# Swapping side chains on a nanobody against an N-acetyltransferase

The starting design was a 123-residue nanobody modelled against an N-acetyltransferase from Hoyosellaceae. All structures and binding effects here are a model's predictions, not measurements. Numbering is sequential along each chain, with no antibody scheme.

Target: MAFTLRDNDMLERYELIDGGSNEVAGSVEYSILQGRISLTHTEIGKAYAGQGLASQLLEQVLDEARERELAVLPFCPFAQRYIQKHPSYADLVPAQLHGKFGLQAKET

Starting nanobody: QVQLQESGGGLVQAGGSLRVSCAASGRRLPSGTVAWFRQAPGKEREFLAAMISRSNTNYGDSVRGRFTISRDYAKNSVDLQLDGLRPEDTAVYYCAASSLFTLLTGPSDYEYWGQGTQVTVSS

In CDR1, Arg27 and Arg28 formed salt bridges with the target's Asp9 and Asp7, while Ser31 hydrogen-bonded to its Asp7 and Arg68. In CDR2, Arg54 paired with the target's Glu67 and Glu69, and framework Tyr73 rested nearby. CDR3 ran along a target strand, where binder Ser99 and Phe101 made backbone hydrogen bonds to Asp7 and Leu5.

Each design was built on the best one so far, called the reference.

## 1. R27G, R28T and S31Y

Swapped into the starting design, R27G, R28T and S31Y sharply impaired predicted binding. Both CDR1 salt bridges vanished, and Tyr31 leaned on the target's Arg68 without serine's side-chain hydrogen bonds. Stripping positive charge from beside two aspartates was probably costly.

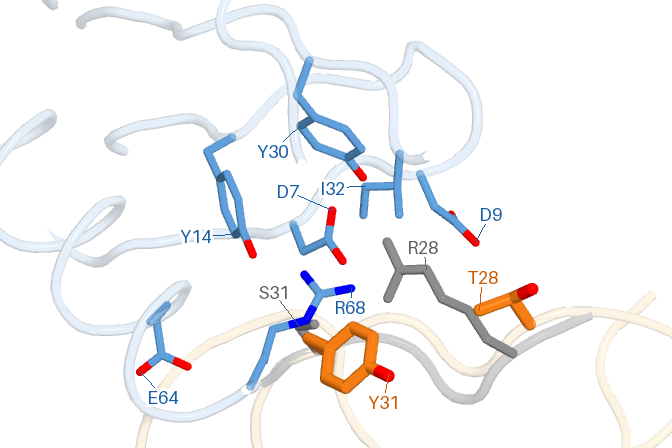
S31Y and R28T near target Asp7, Asp9 and Arg68, with old side chains gray, new ones orange and target residues blue. Here and below, any dashes link polar atoms that lie close in one sampled model; the text counts only contacts that most of the models share.

## 2. R54K and F101L

When we introduced R54K and F101L, the model predicted looser binding. Lys54 still touched the target's Glu67 but made neither of arginine's salt bridges. Leu101 kept the backbone bond to target Leu5 but fell short of Tyr14. Either loss could have mattered.

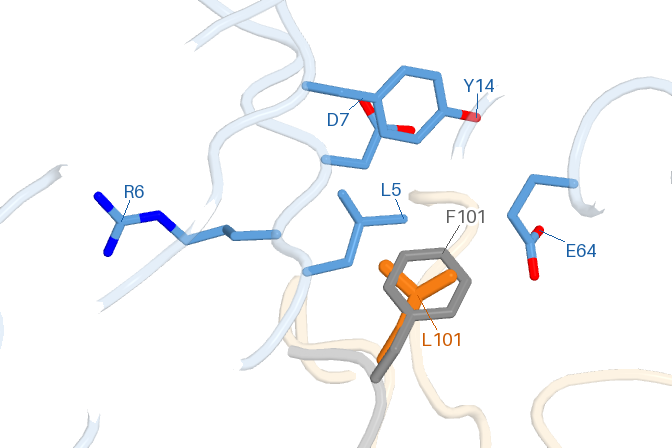
F101L beside target Leu5, Arg6, Tyr14 and Glu64.

## 3. R27F, R54P and F101E

The R27F, R54P and F101E variant was predicted to engage the target far less strongly than the reference. The model could not place it reliably. The swaps removed two arginines that had paired with target acids and put a negative charge where phenylalanine had packed against target Leu5 and Glu64.

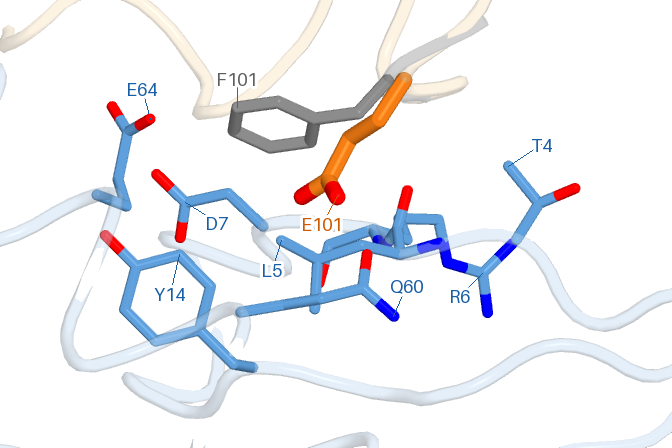
F101E laid onto the earlier pose, near target Leu5, Tyr14 and Glu64.

## 4. R28L, S53N and T102H

For this binder, R28L, S53N and T102H hindered predicted binding. Leu28 gave up arginine's bonds to the target's Asp7 and Tyr30, and binder Ser31 and Arg54 each lost a hydrogen bond. Asn53 stayed against target Glu67 and His102 gained packing on target Thr4, apparently too little to compensate.

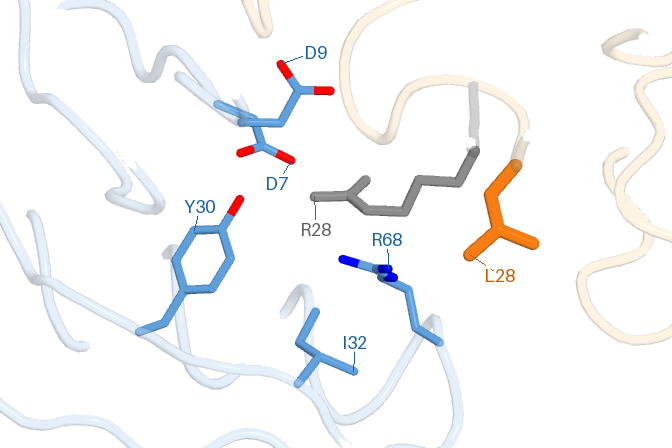
R28L near target Asp7, Tyr30 and Arg68.

## 5. L29I and S99Q

Swapped into the reference, L29I and S99Q boosted predicted binding. Gln99 kept serine's backbone pairing with the target's Asp7, added packing there, and extended its amide to hydrogen-bond with target Asp9. Neither residue at binder position 29 made lasting contact, so glutamine seemed the likelier contributor, though it was not tested alone. This became the reference.

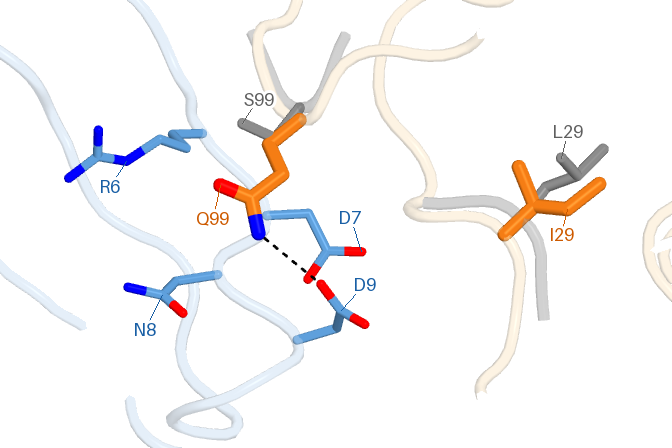
S99Q and L29I near target Arg6, Asp7 and Asp9.

## 6. S31D, R54L and F101L

With S31D, R54L and F101L introduced, we saw looser modelled binding. Asp31 gained bonds to the target's Arg68 and Tyr14 but brought a negative charge close to its Glu64. Leu54 could not form a salt bridge with target Glu67, and Leu101 covered less surface than phenylalanine.

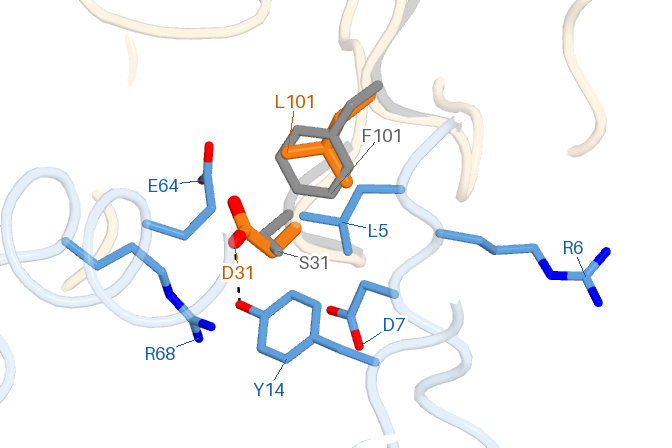
F101L and S31D among target Leu5, Tyr14, Glu64 and Arg68.

## 7. P30L, R54K and F101L

The P30L, R54K and F101L variant engaged the target more strongly than the reference in the model. Lys54 formed a salt bridge with the target's Glu69 in place of arginine's with Glu67, and Leu101 still packed on its Leu5 and Glu64. Leu30 made no stable contact, but binder Arg28 and Gln99 gained backbone-involving hydrogen bonds to target Asp9 and Asp7, respectively.

R54K and F101L had fared worse in design 2, so context mattered. Perhaps removing proline let CDR1 settle differently, or the swaps from design 5 helped. This became the reference.

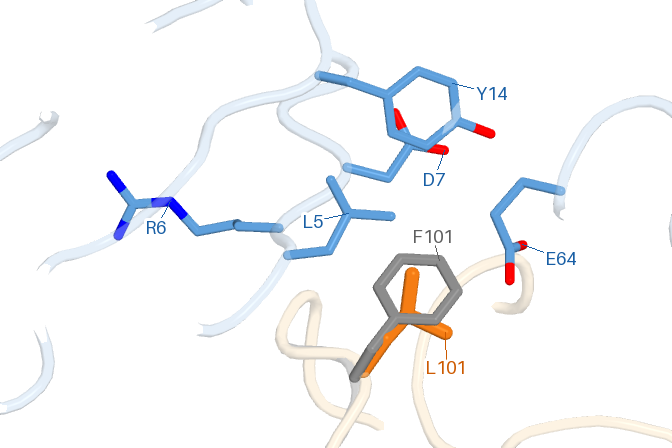
F101L beside target Leu5, Tyr14 and Glu64.

## 8. I29V, S53N and Q99N

For this binder, I29V, S53N and Q99N greatly hindered expected binding. Asn99, one carbon shorter than glutamine, lost the hydrogen bond to the target's Asp9, and Val29 sat clear of the target. Yet Asn53 gained a bond to target Glu64, and binder Arg28 a salt bridge to Asp9, so the contacts only partly explained the drop.

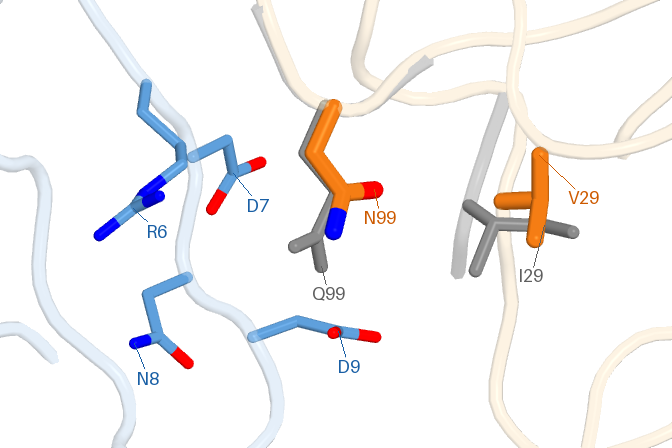
Q99N and I29V near target Arg6, Asp7 and Asp9.

## 9. Q99H and L101N

Swapped into the reference, Q99H and L101N severely impaired predicted binding, leaving no dependable pose. Histidine's ring may have been unable to mimic glutamine's reach to the target's Asp9, and polar asparagine was plausibly a poor partner for its Leu5.

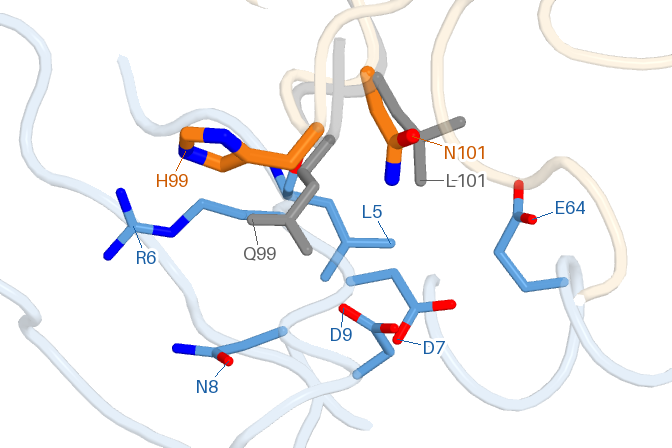
L101N and Q99H laid onto the earlier pose, near target Leu5, Asp7 and Asp9.

## 10. R27I and L101K

Introducing R27I and L101K gave much looser predicted binding, with an uncertain pose. Isoleucine could not replace Arg27's salt bridge to the target's Asp9. Lysine might seem suited to target Glu64, but it also put a charge where leucine had packed against Leu5.

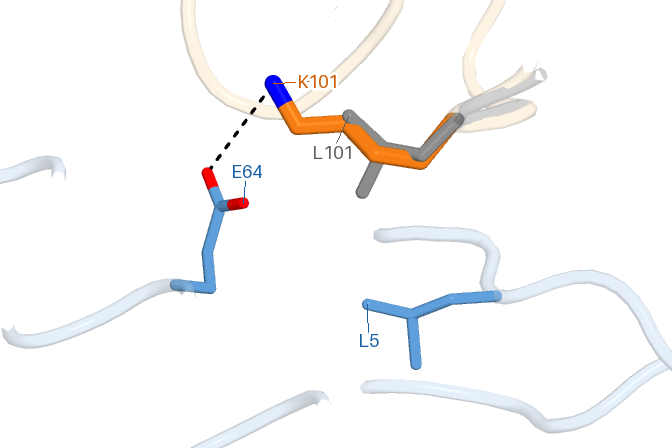
L101K near target Leu5 and Glu64.

## 11. R27Y and L100I

The R27Y and L100I variant was expected to bind far less strongly than the reference, and its placement was unreliable. Tyrosine removed the charge facing the target's Asp9. Isoleucine, branching nearer the backbone, may also have disturbed the packing on target Thr4 and Arg6.

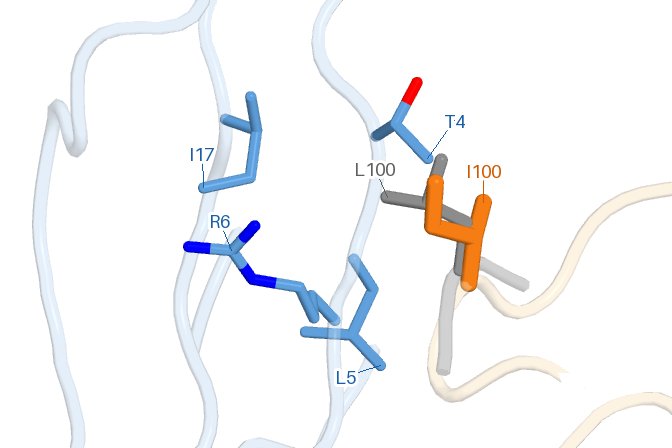
L100I near target Thr4, Arg6 and Ile17.

## 12. R28E and L101N

For this binder, R28E and L101N badly hindered predicted binding, and no trustworthy pose emerged. Glutamate could have eased the repulsion between binder Arg28 and target Arg68, but it added an acid near the target's Asp9. Asparagine again replaced a hydrophobic contact with target Leu5.

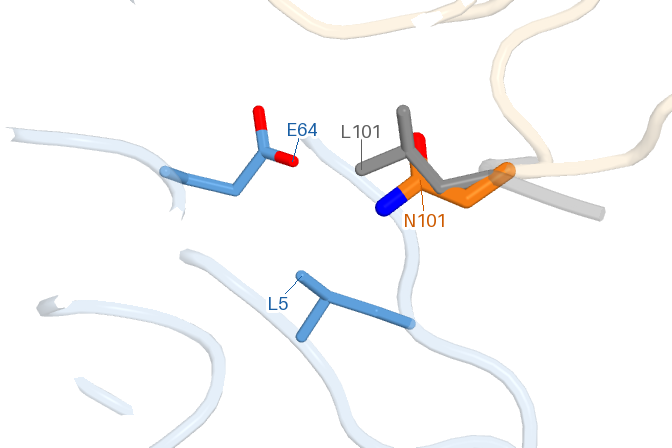
L101N laid onto the earlier pose, near target Leu5 and Glu64.

## 13. R28K, Q99L and L101F

Swapped into the reference, R28K, Q99L and L101F heavily impaired modelled binding, leaving the pose in doubt. Lysine preserved the charge, and phenylalanine had fitted earlier designs. That cast suspicion on Leu99, whose side chain could not hydrogen-bond to the target's Asp7 or Asp9.

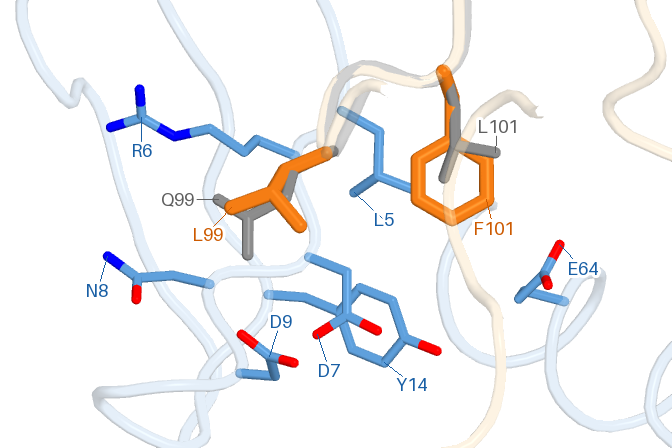
L101F and Q99L near target Leu5, Asp7, Asp9 and Tyr14.

## 14. R28K, K54S and Q99N

When we introduced R28K, K54S and Q99N, predicted binding became far looser, with no convincing placement. Serine removed the charge paired with the target's Glu69, and asparagine shortened the reach toward its Asp9. The effect of Lys28 could not be separated from these.

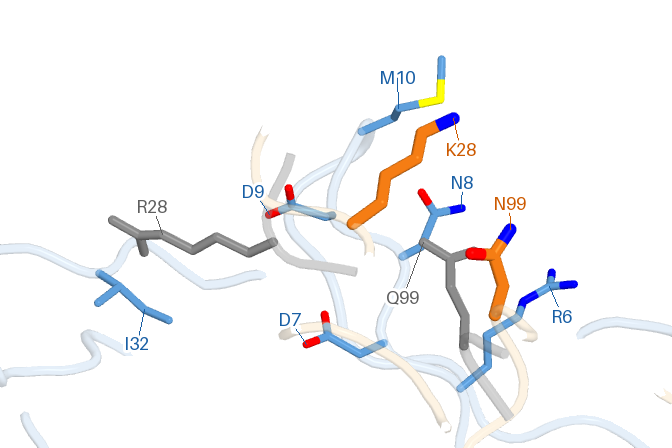
Q99N and R28K near target Asp7, Asp9 and Met10.

## 15. R27S and L100F

The R27S and L100F variant engaged the modelled target far less strongly than the reference. Ser27 only grazed the target's Asp9, losing the salt bridge and the packing on Met10. Phe100 reached target Ile17, but binder Ser31 lost its bond to Asp7 and Lys54 left Glu67, suggesting that the binder had shifted.

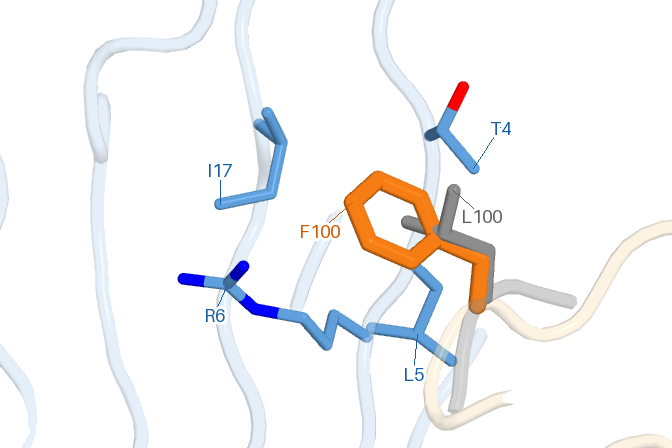
L100F beside target Thr4, Arg6 and Ile17.

## 16. Q99S and L101F

For this binder, Q99S and L101F hindered predicted binding. Both restored starting residues. Phe101 regained packing on the target's Arg6, Asp7 and Tyr14, but Ser99 lost the bond to its Asp9, as did binder Arg27 and Arg28. The wider packing apparently did not make up for that network.

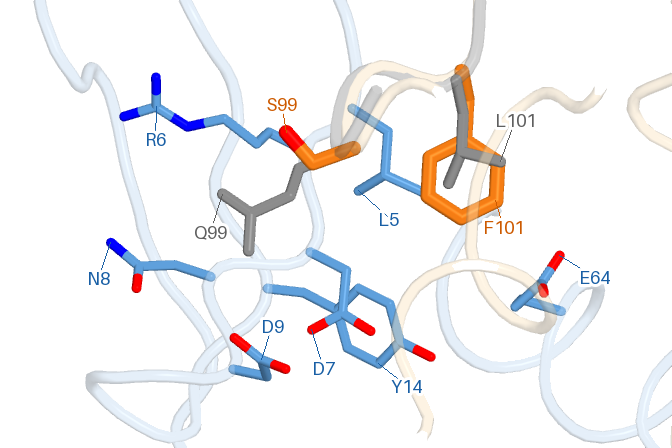
L101F and Q99S near target Leu5, Asp7, Asp9 and Tyr14.

## 17. Q99R and T102A

Swapped into the reference, Q99R and T102A strongly impaired predicted binding. Arg99 kept the backbone pairing with the target's Asp7 but, despite its charge, formed no salt bridge and lost glutamine's bond to Asp9. Ala102 gave up most of the packing on target Thr4.

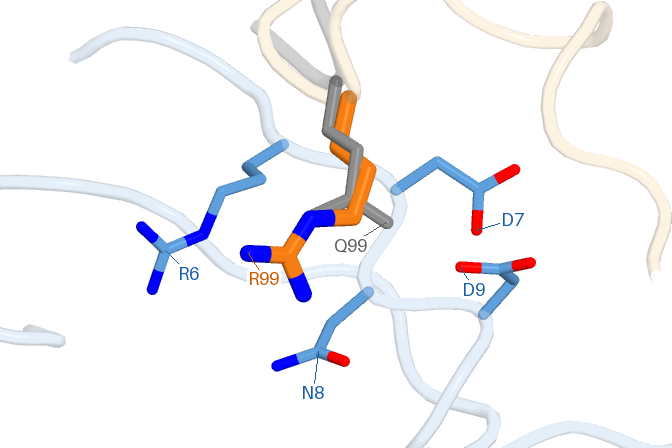
Q99R near target Arg6, Asp7 and Asp9.

## What this target wants

Design 7 was the best overall, with a confidently modelled interface and far better predicted binding than the start. It carried L29I, P30L, R54K, S99Q and F101L.

Final nanobody: QVQLQESGGGLVQAGGSLRVSCAASGRRILSGTVAWFRQAPGKEREFLAAMISKSNTNYGDSVRGRFTISRDYAKNSVDLQLDGLRPEDTAVYYCAASQLLTLLTGPSDYEYWGQGTQVTVSS

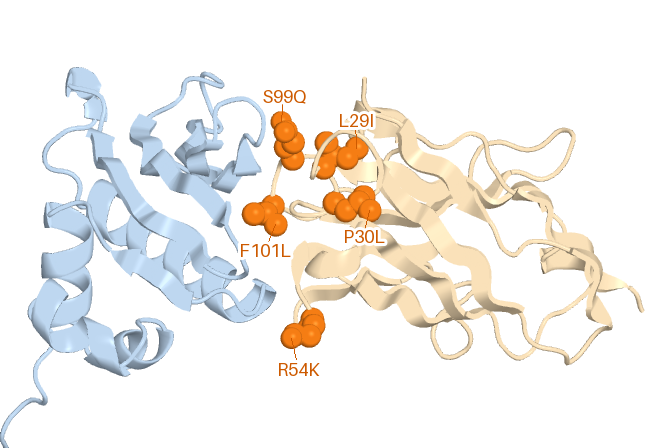
The final complex, with the target pale blue, the binder pale orange and the changed side chains as orange spheres.

Because swaps always came in groups, each preference is an inference. The predictions favor a CDR3 that pairs its backbone with the target's Leu5 and Asp7. Binder position 99 did best as glutamine, long and polar enough to bond with target Asp9. Position 101 suited leucine or, in some contexts, phenylalanine, while Leu100 and Thr102 covered target Thr4.

They also favor positive charge facing the target's acids: Arg27 and Arg28 near Asp9, and lysine or arginine at binder position 54 near Glu67 and Glu69. Binder Ser31 supplied a hydrogen bond to target Asp7, and Ser53 and Tyr73 packed against Glu67.

The predictions argue against replacing Arg27, Arg28 or Gln99, removing the charge at position 54, or putting a polar or charged side chain at position 101.